# Fitting a minibinder to the loops of a cytochrome c domain

How can a small helical protein grip a site made mostly of loops, where exposed backbone and positively charged side chains are already well served by water? That is the problem posed by this cytochrome c domain-containing protein from an Acidobacteriota bacterium.

Target sequence: MASFGCDEKLSSVAGPTPTLEPTFASIQTDIFQTTDSSGRTPCTQCHTSTGRNPSGGMDLNPNVAFDQLVNAAVRGKPGAIRVIPGDPDHSYLVQKLEGDASIVGRRMPINGPPYLTDGQIKIIRRWIAIGAPR

Starting binder, 86 residues: QPIRLSNEESERFIDELRREYADQRELIDQFDDDDLSFFLNEMLDYYNLERAGRAGEFRLPPGFEPLESELRVMRLMLPLIRRVLR

This is the structural model for those sequences.
């Protein structure tokens, strides 16, 4: 019988963790609008029409964020699309979050580190890969 | 009253920045509009504090430590902001 005390300790100390799903609704609430234990800047602090011009002209608040992203042109980088359904590798959103060599300017958040975790980025990639459904 | 720009006004400002400093295209083209919009919002905050005699209170966001190229772009924005928004 193998003993794995680290996994049981985490389970018994940390309560249920909210499940981040590869759905736009989960990405909206758990990534764009909120932060995590890293203390990273939430996306809607800069990407908001509330009280300011949204950075890049991209408003990530509820009810507008999907149309701001899917098949939307990137301001200031001709030919780039924010989210290309089915193609996370060429979606500029993913490239900016990962700090891909092809981006112009900073990896996002612009005041990072901290950045999104690999798991958070993989959830976004999965949502795009399955066709970026609403 | 603090000066703010609409999305259209900010886009026009960025276009004007590129025209005004066309001889510095190699610098400005290092940045997309996510970056340039962020810099513009920070420089508008600075400008509003400067108008109120409170420029010394200006702080960049925690965690943002600008590169020299980013500082240069932000410095180019201030004269243009002052001219356009008097």
């Amino acid at each position: 019988m193998a003993s794995f005390g680290c996994d049981e300790k985490l389970s018994s100390v940390a309560g249920p963790t909210p499940t981040l799903e590869p759905t736009f609704a989960s990405i909206q609430t758990d990534i764009f609008q909120t932060t995590d234990s890293s203390g990273r800047t939430p996306c809607t602090q800069c990407h908001t029409s509330t009280g300011r011009n949204p950075s890049g002209g991209m408003d990530l608040n509820p009810n507008v964020a999907f149309d701001q992203l899917v098949n939307a042109a990137v301001r200031g980088k001709p030919g780039a699309i924010r989210v290309i359904p089915g193609d996370p590798d060429h979606s500029y959103l993913v490239q900016k979050l990962e700090g891909d060599a092809s981006i112009v300017g900073r990896r996002m958040p612009i005041n990072g580190p901290p950045y999104l975790t690999d798991g958070q980025i993989k959830i976004i990639r999965r949502w795009i890969a399955i066709g970026a459904p609403r | 009253q603090p000066i703010r720009l609409s999305n259209e006004e900010s886009e026009r400002f960025i276009d004007e920045l590129r025209r005004e400093y066309a001889d510095q295209r190699e610098l400005i083209d290092q940045f997309d509009d996510d970056d340039l919009s962020f810099f513009l919002n920070e420089m508008l905050d600075y400008y509003n504090l400067e108008r109120a005699g409170r420029a010394g209170e200006f702080r960049l966001p925690p965690g943002f430590e600008p590169l020299e190229s980013e500082l240069r772009v932000m410095r180019l924005m201030l004269p243009l902001i002052r001219r356009v928004l008097r």

Every structure and every verdict on binding here is computed, not measured. Each round alters the working design, meaning the best binder so far, and substituted residues always belong to the binder.

## Round 1: methionine in place of Ser10, tyrosine in place of Leu49, arginine in place of Leu71

Do these substitutions make the binder less effective?

Result: Yes, it is predicted to be less effective. Ser10 hydrogen-bonds to target Asn53, which methionine is poorly equipped to do, while neither leucine makes steady target contact. The variant cannot be placed reliably, so the cause stays uncertain.

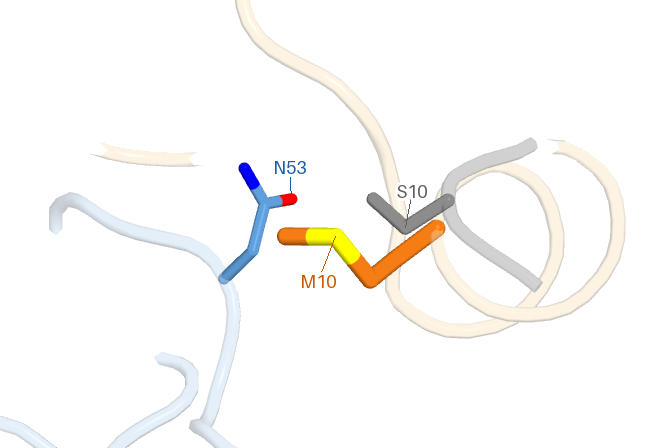
Methionine in place of Ser10 near target Asn53, with old side chains gray, new ones orange and target residues blue. Throughout, dashed lines are the polar contacts of just the one model drawn; only those that persist from model to model count as bonds in the text.

## Round 2: histidine in place of Phe31

Does this substitution favour binding or disfavour it?

Result: It is predicted to favour binding and is carried forward. Either ring only grazes target Val104 and Gly105, so the benefit may be indirect. Nearby, the salt bridge to target Lys96 passes from binder Asp35 to Asp34.

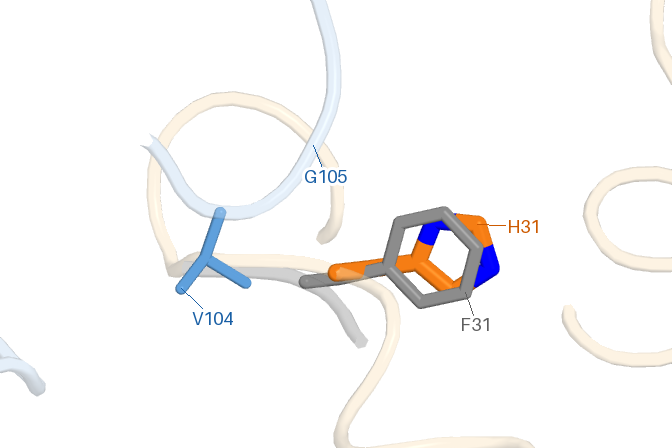
Histidine in place of Phe31, beside target Val104 and Gly105.

## Round 3: tyrosine in place of Pro66

Does tyrosine here weaken or strengthen binding?

Result: It weakens predicted binding. Both loop residues merely brush target Arg106, but binder Pro62 loses its backbone hydrogen bond to target Asn111. Proline may help shape the loop in this version of the binder.

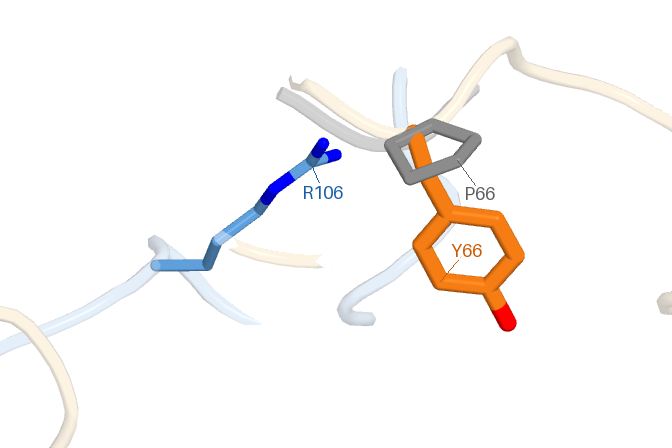
Tyrosine in place of Pro66, beside target Arg106.

## Round 4: tyrosine in place of Phe13, threonine in place of Asp34, asparagine in place of Leu67

Is this trio tolerated without loss of affinity?

Result: Yes, predicted affinity even improves, and all three are kept. In helix 3, Thr34 rests against target Ser55 and Met108, while binder Asp35 recovers the salt bridge to target Lys96. Positions 13 and 67 make little or no contact, though no substitution can take sole credit.

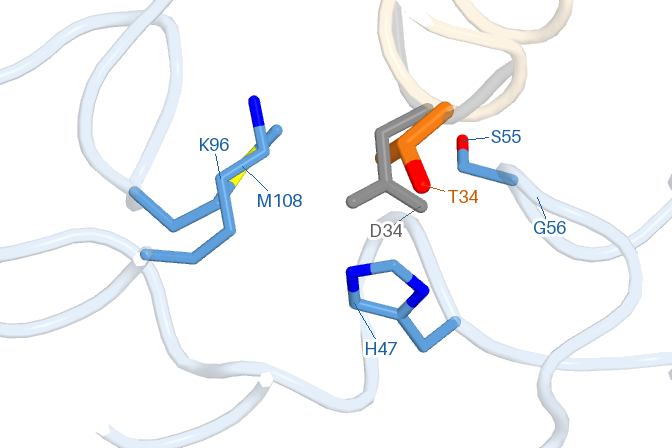
Threonine in place of Asp34, among target Ser55, Lys96 and Met108.

## Round 5: tryptophan in place of Ser10, glutamine in place of Thr34, tyrosine in place of Phe64

Would this variant bind more weakly than the working design, or more strongly?

Result: More weakly, the prediction suggests. Trp10 leans on target Asn53 but loses serine's hydrogen bonds to it and to target Arg75, and neighbouring contacts disappear too. Gln34 and Tyr64 still pack against the target, so bulk in helix 1 is a plausible cause.

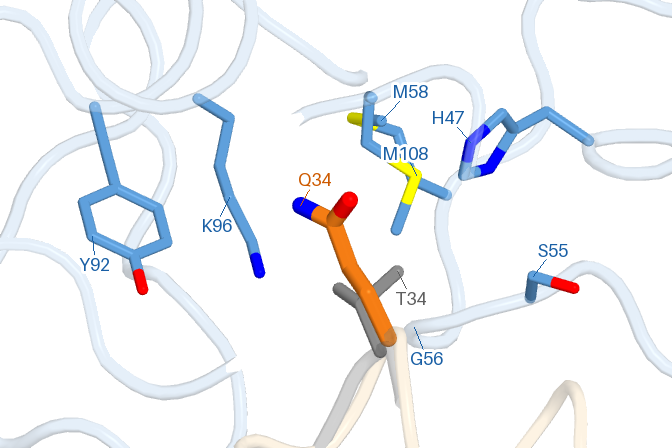
Glutamine in place of Thr34, near target Gly56, Lys96 and Met108.

## Round 6: aspartate in place of Glu11, phenylalanine in place of His31, aspartate in place of Thr34

Does this combination render the binder less effective?

Result: Yes, predicted binding is far poorer, with no dependable bound arrangement. Glu11 lies against target Arg75, which a shorter aspartate may struggle to reach. The other two substitutions restore starting residues and may also contribute.

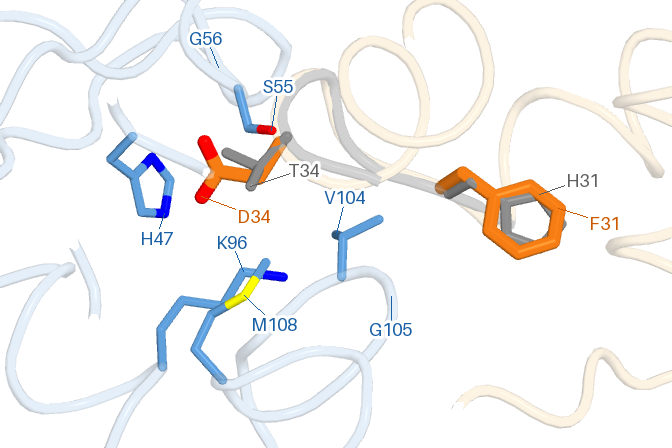
Aspartate in place of Thr34 and phenylalanine in place of His31, near target Lys96, Val104 and Met108.

## Round 7: threonine in place of Ser37

Does the added methyl group favour binding or disfavour it?

Result: Neither, it seems from the prediction, so serine stays. Threonine keeps the hydrogen bonds to target Gly56 and Arg75 and adds packing against target Asn53. Binder Ser10 loses its hydrogen bonds, perhaps offsetting that gain.

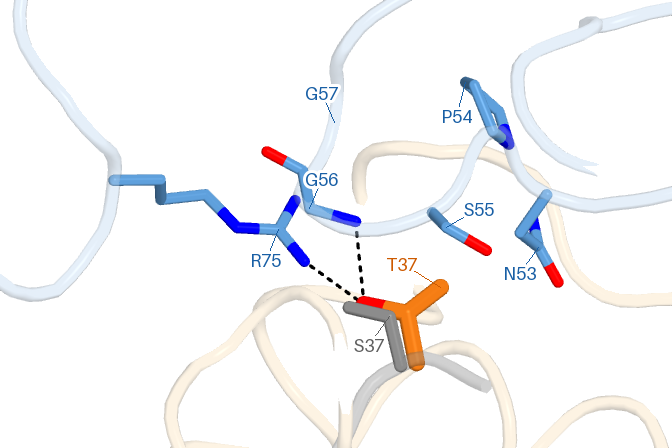
Threonine in place of Ser37, among target Asn53, Gly56 and Arg75.

## Round 8: glutamate in place of Asp32, serine in place of Asp33, leucine in place of Phe39, methionine in place of Phe64

Does this set weaken or strengthen binding?

Result: It greatly weakens predicted binding, and no trustworthy complex emerges. In the working design, Asp32 pairs with target Lys96, Asp33 pairs with target Arg75, and Phe64 covers target Ile110. Disturbing these together probably removes too much support.

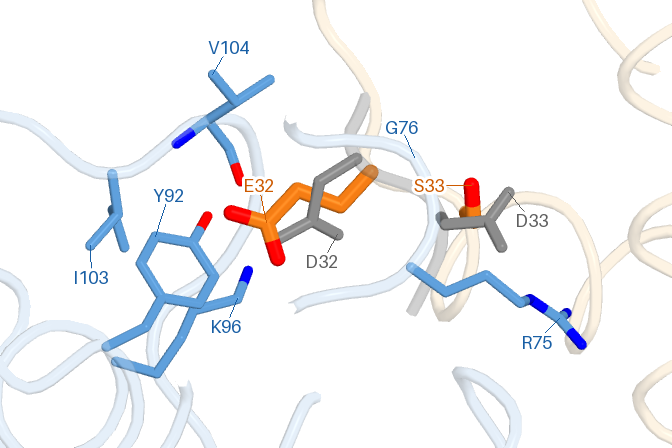
Glutamate in place of Asp32 and serine in place of Asp33, overlaid on the earlier pose near target Arg75, Tyr92 and Lys96.

## Round 9: isoleucine in place of both Arg4 and Ser6, serine in place of Asp35, aspartate in place of Glu65

Are these substitutions tolerated without loss of affinity?

Result: No, much predicted affinity is lost. Uncharged Ser35 gives up the salt bridge to target Lys96, and positions 35 and 65 both stop hydrogen-bonding to target Arg106. Bonds to target Gly51 and Asn53 also vanish at the isoleucines, so the cost is probably shared.

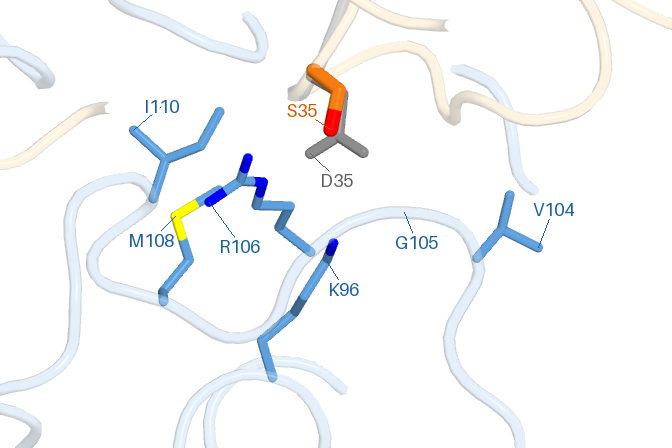
Serine in place of Asp35, near target Lys96, Gly105 and Arg106.

## Round 10: glutamine in place of Ser10, aspartate in place of both Glu11 and Thr34, asparagine in place of Asp29

Would this variant be a weaker or stronger binder than the working design?

Result: It is expected to be far weaker, and its placement is unresolved. Asp11 and Asp34 recur from round 6, casting suspicion on disturbed packing at target Arg75 and Met108 without separating the two.

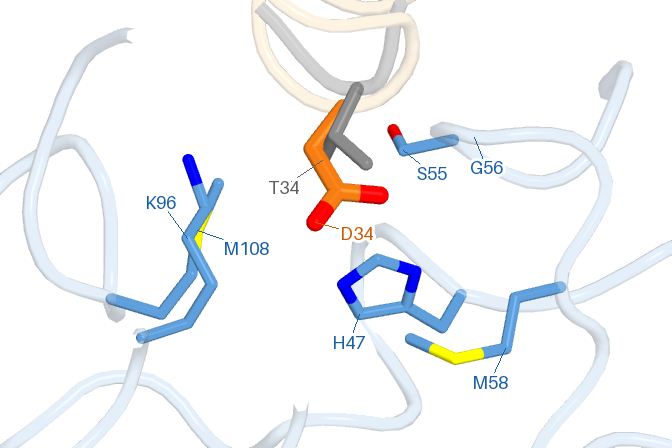
Aspartate in place of Thr34, near target Ser55, Lys96 and Met108.

## Round 11: arginine in place of Glu11, valine in place of Gln30, leucine in place of Phe38, tyrosine in place of Phe64

Do these substitutions leave the binder less effective?

Result: Yes, far less effective by prediction, with no convincing docked structure. Arg11 may repel target Arg75, and leucine may not fill the space that Phe38 occupies against target Cys46 and Ile110.

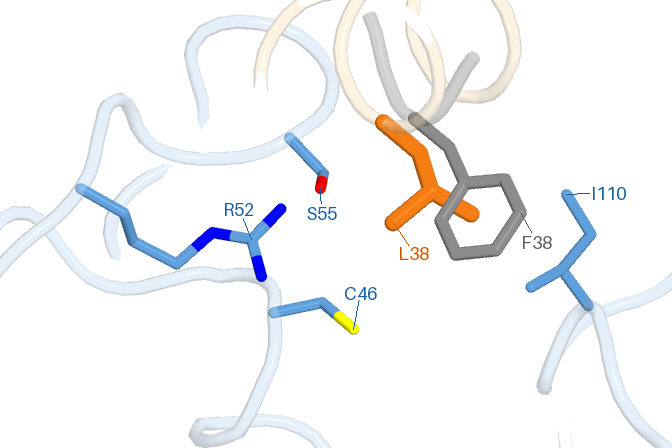
Leucine in place of Phe38, near target Cys46 and Ile110.

## Round 12: tyrosine in place of Pro62, arginine in place of Glu65, methionine in place of Glu70

Does this trio favour binding or disfavour it?

Result: It disfavours modelled binding. Tyr62 preserves the backbone bond to target Asn111, but target Arg106 loses its hydrogen bond with binder position 65 and its salt bridge with position 70. Removing negative charge around this arginine is a likely cause.

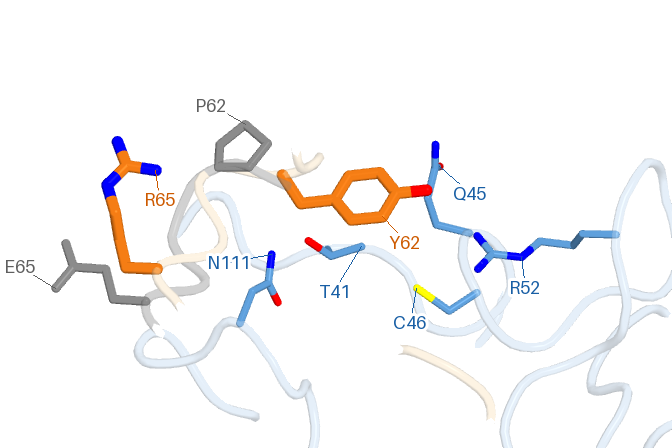
Tyrosine in place of Pro62 and arginine in place of Glu65, with target Arg52 and Asn111.

## Round 13: phenylalanine in place of His31, glutamate in place of Asp35, threonine in place of Ser37, tyrosine in place of Pro66

Does this combination weaken or strengthen binding?

Result: It greatly strengthens predicted binding, and all four join the working design. Glu35 keeps aspartate's contacts with target Lys96, Gly105 and Arg106, perhaps reaching them more comfortably. Thr37 adds packing against target Asn53, while binder Leu5 and Asn7 gain hydrogen bonds.

Tested singly, Thr37 is neutral, Tyr66 is unfavourable and Phe31 trails histidine. That suggests Glu35 or a cooperative effect, but the contacts do not settle which.

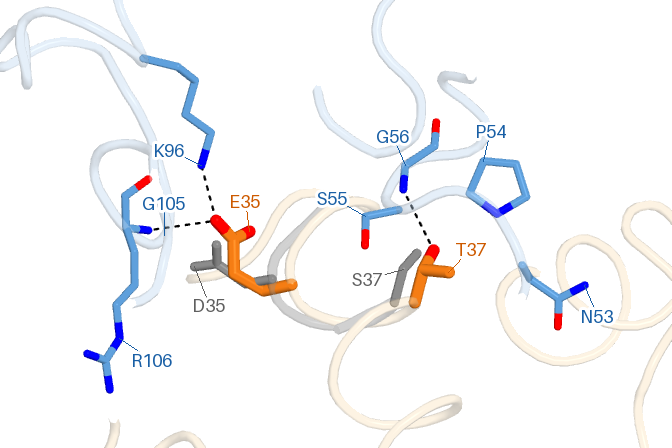
Glutamate in place of Asp35 and threonine in place of Ser37, near target Asn53, Lys96 and Arg106.

## Round 14: glutamate in place of Asp45

Is the longer acid tolerated without loss of affinity?

Result: Yes, computed affinity is about unchanged, and aspartate stays. Neither residue engages the target steadily from this part of helix 3, which probably explains the indifference.

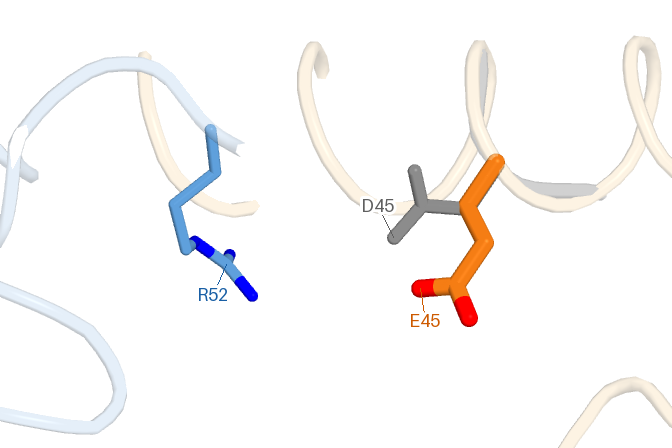
Glutamate in place of Asp45, with target Arg52.

## Round 15: serine in place of Arg4, alanine in place of both Asp32 and Glu65, tryptophan in place of Asp33

Would this variant bind more weakly or more strongly than the working design?

Result: Far more weakly, by prediction, and in a different orientation. Ser4 and both alanines make no steady contact, while Trp33 meets target Pro78. Losing the aspartates' salt bridges to target Lys96 and Arg75 plausibly lets the binder shift.

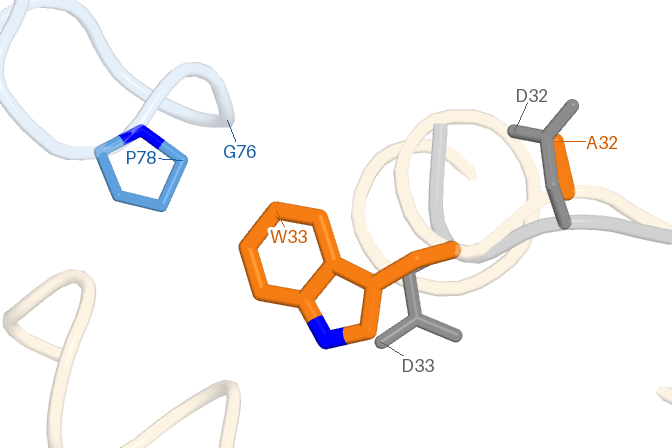
Alanine in place of Asp32 and tryptophan in place of Asp33, with the earlier binder overlaid on the new pose near target Gly76 and Pro78.

## Round 16: methionine in place of Leu5, tryptophan in place of Pro62, threonine in place of Asn67, isoleucine in place of Glu70

Does this set make the binder less effective?

Result: Yes, predicted binding falls sharply, leaving no reliable geometry to inspect. Isoleucine cannot reproduce the salt bridge from Glu70 to target Arg106, and tryptophan may distort the loop facing target Asn111.

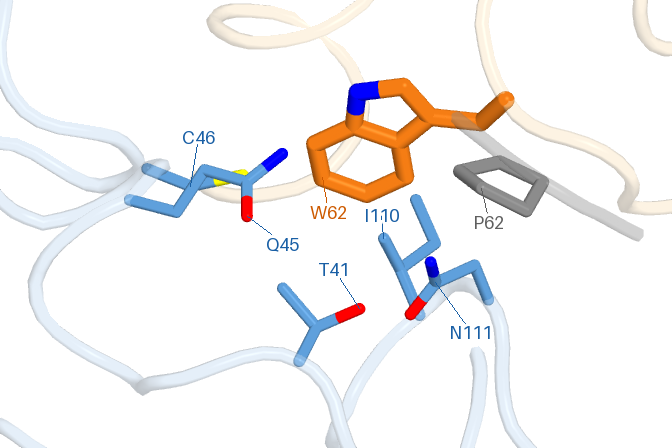
Tryptophan in place of Pro62, near target Ile110 and Asn111.

## The resulting design and what the target wants

The best design comes from round 13 and is predicted to bind far better than the start, through a confidently modelled interface. Its new residues are Tyr13, Thr34, Glu35, Thr37, Tyr66 and Asn67.

Final sequence: QPIRLSNEESERYIDELRREYADQRELIDQFDDTELTFFLNEMLDYYNLERAGRAGEFRLPPGFEYNESELRVMRLMLPLIRRVLR

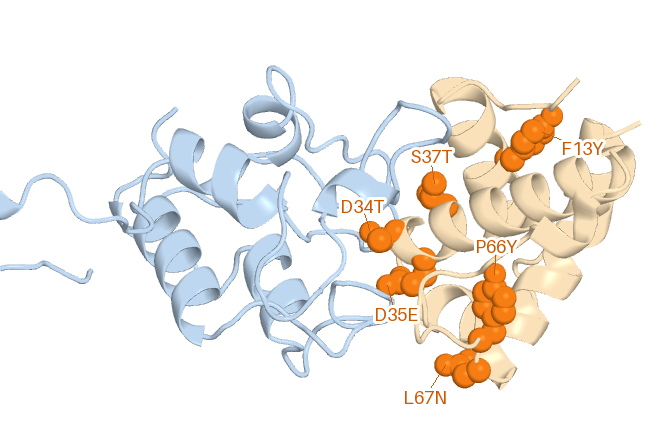
The final complex, with the target pale blue, the binder pale orange and side chains that differ from the start as orange spheres.

The predictions favour acids that meet the target's positive charges: binder Glu11, Asp15 and Asp33 at target Arg75, binder Asp32 and Glu35 at target Lys96, binder Glu42 at target Arg52, and binder Glu70 at target Arg106. They also favour compact hydroxyl-bearing residues at binder positions 10, 34 and 37, and phenylalanines at 38 and 64 against target Ile110. Backbone hydrogen bonds from binder Gln30, Pro62 and Glu65 complete the fit.

The predictions discourage removing interface acids, shortening Glu11 or reversing its charge, and enlarging Ser10. Because these lessons come from grouped substitutions, each position's individual importance remains an inference.